# Designing a minibinder for a TusA family sulfurtransferase

The target is a sulfurtransferase TusA family protein from a Gammaproteobacteria bacterium.

Target sequence: MNPDKNTLDTIGLLCPIPLIRAQDFVRELAPGTKFLLLASDPGVYYDIPAWCRMHGHELVSVEETQSECVIQMWIQTANKA

Starting binder: SDEEIRELREEMRRLKERVKRTRSPQIKRQFRANRKLLKRAERERDEDIADLLRILIARLVERLNA

Predicted complex (target, then binder):
Amino acid sequence: MNPDKNTLDTIGLLCPIPLIRAQDFVRELAPGTKFLLLASDPGVYYDIPAWCRMHGHELVSVEETQSECVIQMWIQTANKA
Amino acid sequence: SDEEIRELREEMRRLKERVKRTRSPQIKRQFRANRKLLKRAERERDEDIADLLRILIARLVERLNA
């Protein structure tokens, strides 16, 4: 489920900016919250999994749309307080 | 911790010389972004930002070693 406030749009931004935005974004989320990261720079394929491993977030799924080459990453924030 | 941020500063200083010798615009852009993030981590004493920088340094090192 994706509420309007749980989508982070970084389309058009070059790495490392999507990663930096993701870190700032999760600070506003409760533990265990799912959010959707939208990106267009393929550096997120390296940066986001590494970030999730480091902070205990779960990378739930990764998809890429055909028409706009938009990368969609579903991420669940760590449950650790 | 302040110690982690100091270690990251030293690692960035060592990487600067390697980056100067590269012809890759992408590596140079990545290094500049990493330097800005270091300044933020130092200014805000932010361990989460320091963690991001560690990830990005590792990626930069991989590209330099390729």

Every structure and effect described here comes from computational prediction, not measurement.

## Helix 3 and the surrounding surface

What happens when the binder's third helix takes L52E/R54K?

Prediction: The changes are expected to reduce affinity sharply, leaving no reliable pose. L52 nestles among the target's L19, I20, Q23 and W51, while R54 only grazes target M54. Burying a charge in that largely hydrophobic patch is the likelier problem.

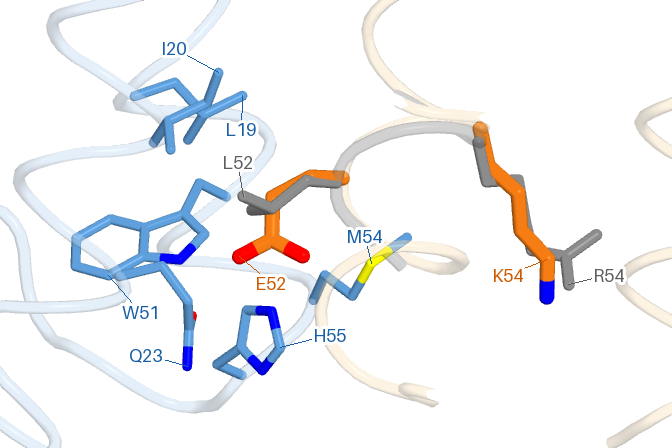
L52E/R54K near target L19, I20, Q23 and W51, with old side chains gray, new ones orange and target residues blue. Here and below, any dashes link polar atoms that lie close in one sampled model; the description keeps to bonds found in a majority of the models.

How does E11Q/A41V/D48E/V61I compare with the starting design?

Prediction: It underperforms in silico. Only position 48 makes steady contact. The longer glutamate keeps the salt bridge to target R27, still touches H55 and now hydrogen-bonds to Q23, so the contacts do not explain the decline.

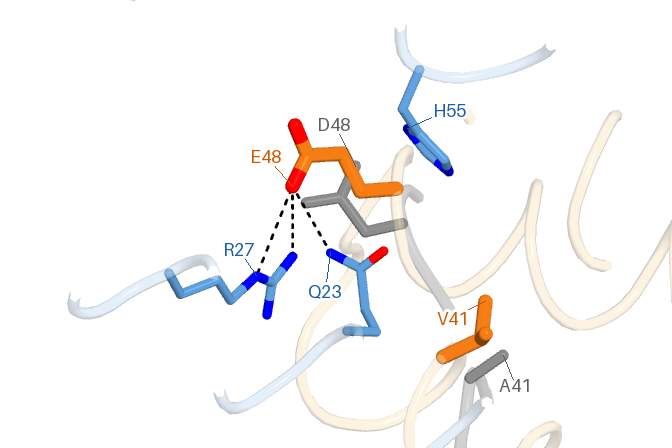
D48E and A41V with target Q23, R27 and H55.

What about A33G/D51N/I55L/R59A?

Prediction: The modelled interaction gets much weaker, with no dependable pose. In the starting design, A33 touches target P16, D51 meets M54 and H55, I55 lies against Y46, A50, W51 and M54, and R59 pairs with D47. Lost packing and the lost charge pair could both contribute.

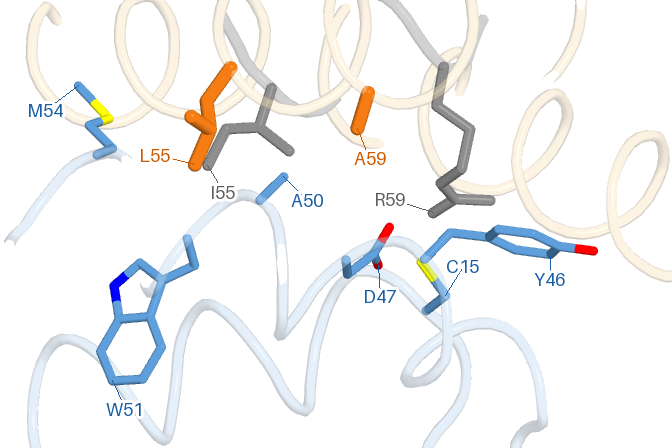
I55L and R59A with target Y46, D47, A50, W51 and M54.

## The binder's outer positions

What does E10R/R63A do, in helices 1 and 3?

Prediction: The pair is computed to be favorable, and this candidate becomes the current lead. Neither position steadily touches the target before or after, so any effect is presumably indirect.

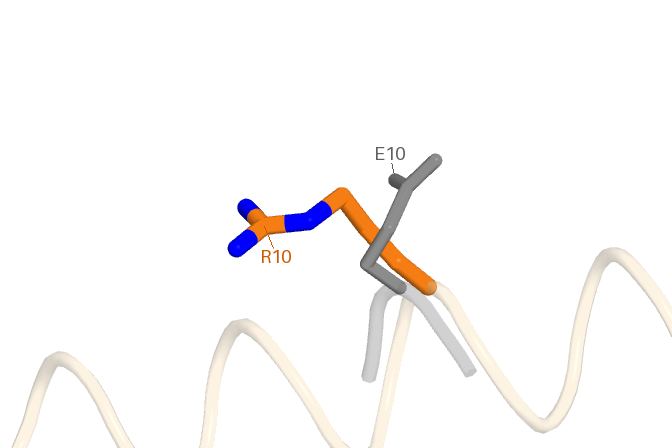
E10R, with no target residue close enough to draw.

And if N34L/E47S is added, in helices 2 and 3?

Prediction: The candidate is expected to be a stronger binder, and both changes join the current lead. Again, neither makes steady contact. Leucine favors helices more than asparagine does, which might help, but its contribution is not isolated.

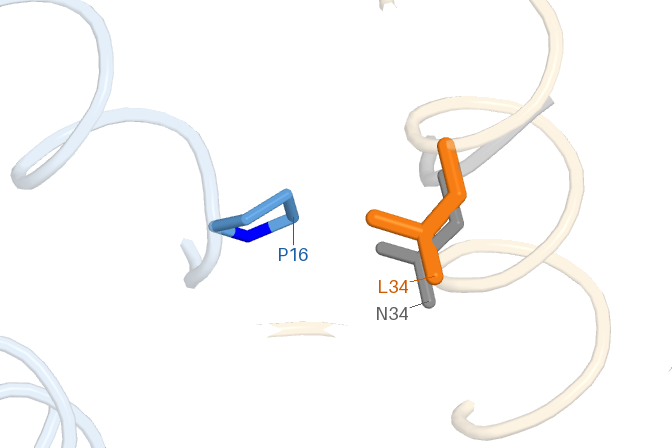
N34L with target P16.

## The rim and center of the interface

How does the current lead respond to R29V/D48P/A58K/R59M?

Prediction: It underperforms badly in silico, with no trustworthy pose. In helix 2, R29 rests on target L14 and hydrogen-bonds to the C15 backbone, while D48 and R59 form salt bridges with target R27 and D47. None of their replacements can supply those polar bonds. A58 only skims target Y46.

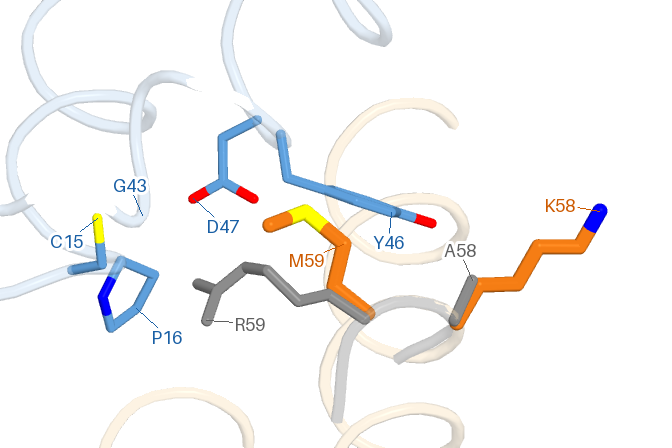
R59M and A58K laid onto the earlier design's pose, near target Y46 and D47.

What follows from P25A/I49L, in helices 2 and 3?

Prediction: The pair is computed to be strongly unfavorable. Position 25 has no steady contact either way, and position 49 goes from brushing target Q23 and R27 to brushing only Q23. Binder D48 also loses its packing with Q23, and D51 with target H55, suggesting a subtle shift of helix 3.

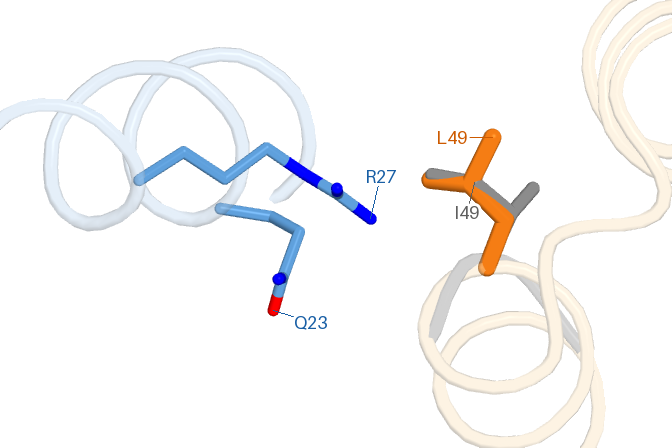
I49L with target Q23 and R27.

Where does R29K/I49L/L52Y/I55Q leave the design?

Prediction: It is expected to be a far weaker binder, and no reliable pose emerges. Tyrosine may crowd the space L52 fills, while glutamine brings a polar group to I55's patch on target A50, W51 and M54. Lysine may not reproduce R29's backbone bond, and the peripheral I49L further clouds the cause.

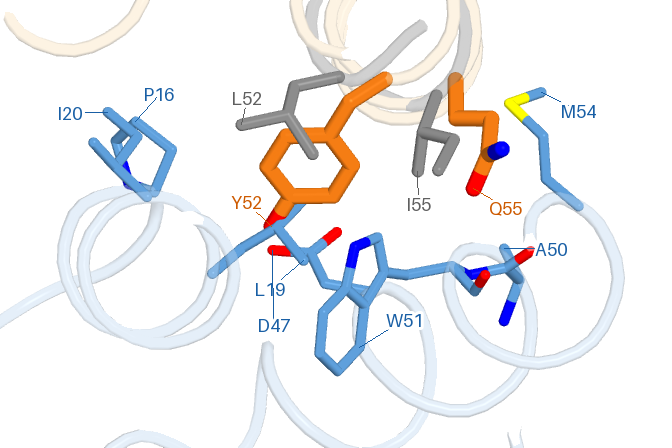
L52Y and I55Q laid onto the earlier design's pose, near target L19, I20, W51 and M54.

What is the effect of R40M/L56F?

Prediction: Affinity is expected to fall steeply, and the pose becomes uncertain. R40, in helix 2, forms a salt bridge with target D24, though it sits near the like-charged R27. Methionine gives up that bridge, and phenylalanine may be too bulky where L56 meets target P16 and L19.

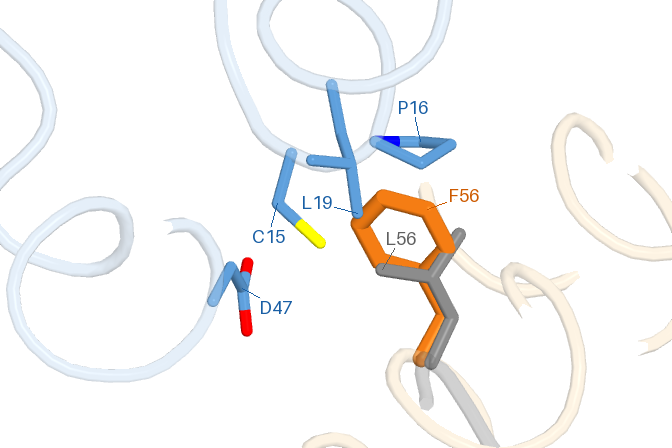
L56F with target C15, P16, L19 and D47.

How do two aromatic side chains, L52Y/I55H, fare at the center?

Prediction: The modelled interaction gets much weaker, without a dependable pose. Both changes put rigid rings with polar atoms where branched hydrocarbons meet target L19, I20, W51 and M54. This patch probably prefers aliphatic shapes, although neither change is tested alone.

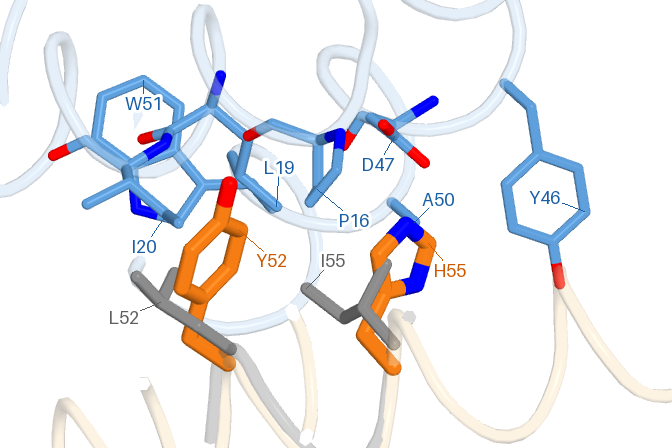
L52Y and I55H laid onto the earlier design's pose, near target L19, I20, A50 and W51.

What if a positive charge moves, through A33K/R59V?

Prediction: This is computed to be highly unfavorable, with no convincing pose. Lysine puts a long, charged chain where A33 touches target P16. Valine cannot keep R59's salt bridge to target D47 and may fall short of Y46.

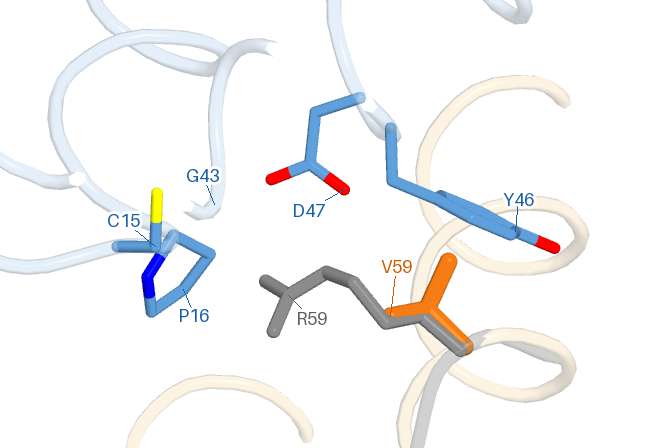
R59V laid onto the earlier design's pose, near target Y46 and D47.

What does I49L/L56K bring to helix 3?

Prediction: It is expected to reduce affinity greatly, leaving the pose unresolved. Lysine introduces charge where L56 covers the nonpolar target residues P16 and L19. That looks costly, but I49L also appears in other strongly unfavorable candidates and may share the blame.

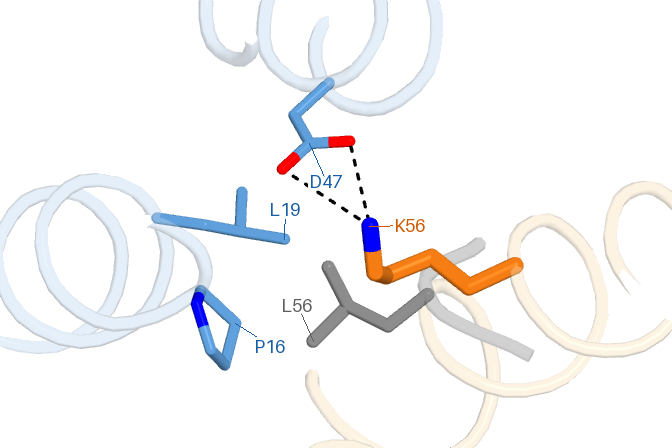
L56K with target P16, L19 and D47.

## Around the target's L14–P16 loop and helical face

How does R29W/D46Y perform?

Prediction: It falls far behind the current lead in silico. Tryptophan keeps the hydrogen bond to target C15's backbone but loses the packing on L14. In the binder's loop, tyrosine forfeits D46's salt bridge to target R27 and finds no steady partner. Binder D48 gains a hydrogen bond to target Q23 but loses contact with H55.

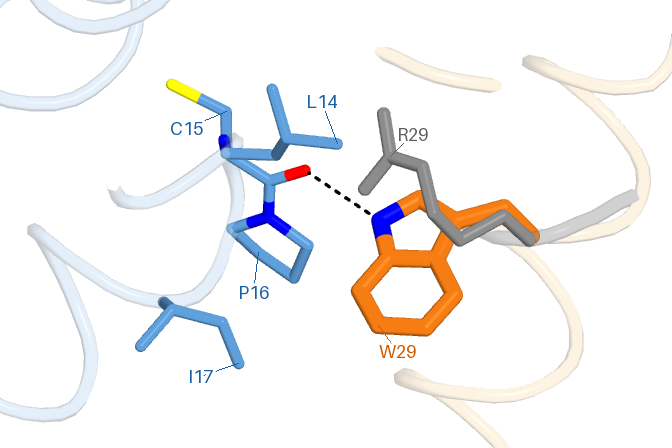
R29W with target L14, C15, P16 and I17.

What comes of E3A/K16A/A33V/A58P?

Prediction: The set is expected to enhance affinity, and all four changes enter the current lead. Valine keeps alanine's contact with target P16 and also reaches I17, a plausible hydrophobic gain, though not an isolated one. Positions 3 and 16, in helix 1, have no steady contact. P58 gives up a glancing touch on target Y46, and binder L52 no longer packs against W51.

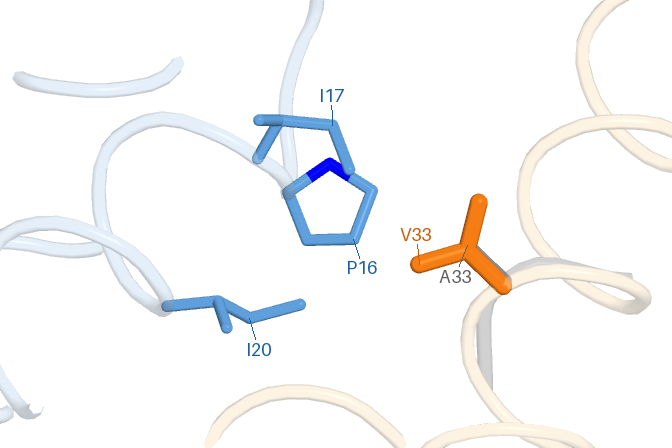
A33V with target P16, I17 and I20.

What happens with R29H/R59I?

Prediction: The modelled interaction gets weaker. Histidine stays against target L14 but loses the bond to C15's backbone. Isoleucine touches target D47 without a salt bridge and leaves Y46. Binder Q30 gains contact with target P16, apparently too little to replace the arginines' polar bonds.

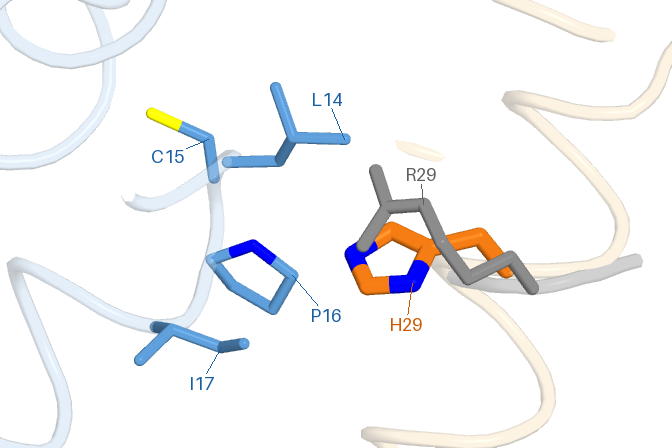
R29H with target L14, C15, P16 and I17.

How does I49V/D51N compare?

Prediction: It is expected to be a weaker binder. I49 lightly brushes target Q23, D24 and R27, whereas the smaller valine brushes only R27. Neutral asparagine keeps D51's contact with target M54 but loses H55. Either loss at this edge could matter.

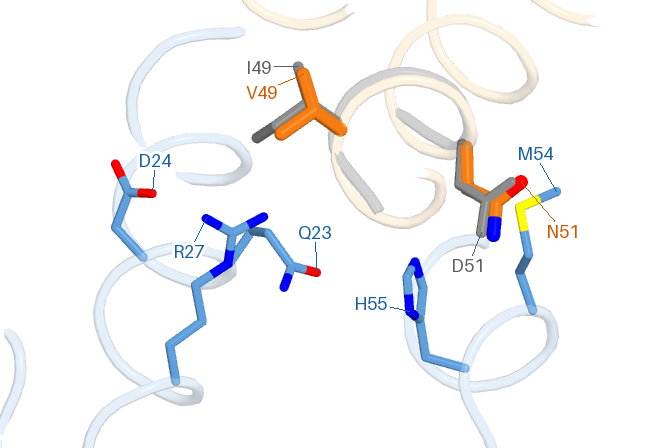
D51N and I49V with target Q23, D24, R27, M54 and H55.

## What the target wants from a binder

The best design overall carries E3A/E10R/K16A/A33V/N34L/E47S/A58P/R63A. It far outperforms the starting design in silico, with a confidently predicted interface.

Final binder: SDAEIRELRREMRRLAERVKRTRSPQIKRQFRVLRKLLKRAERERDSDIADLLRILIPRLVEALNA

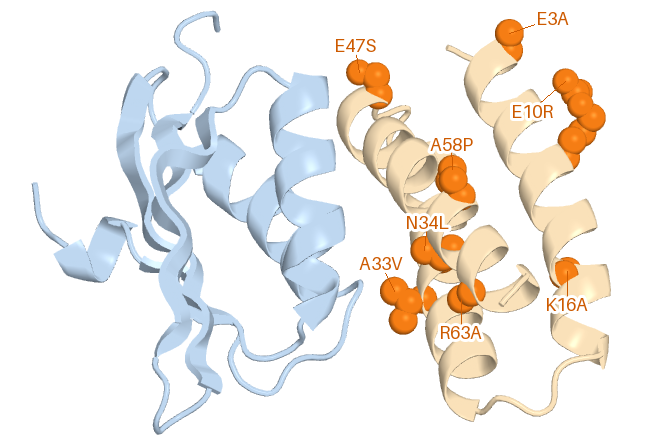
The final complex, with the target pale blue, the binder pale orange and side chains that differ from the start as orange spheres.

The predictions favor an aliphatic center. Binder L52, I55 and L56 together cover target P16, L19, I20, A50, W51 and M54, while V33 meets P16 and I17, and L37 meets I20.

Around that center, they favor long arginines and short acids. Binder R29 bonds to the target's C15 backbone, R40 pairs with D24, and R59 pairs with D47. Binder D46 and D48 engage target R27, and D51 lies against M54 and H55.

The predictions argue against charged, polar or aromatic replacements at binder positions 52, 55 and 56, against removing the rim's polar bonds, and against altering I49. Favorable candidates leave all of these intact, changing only the small hydrophobic residue at 33 and positions with little or no target contact. Since every candidate combines changes, these preferences for individual positions remain inferences.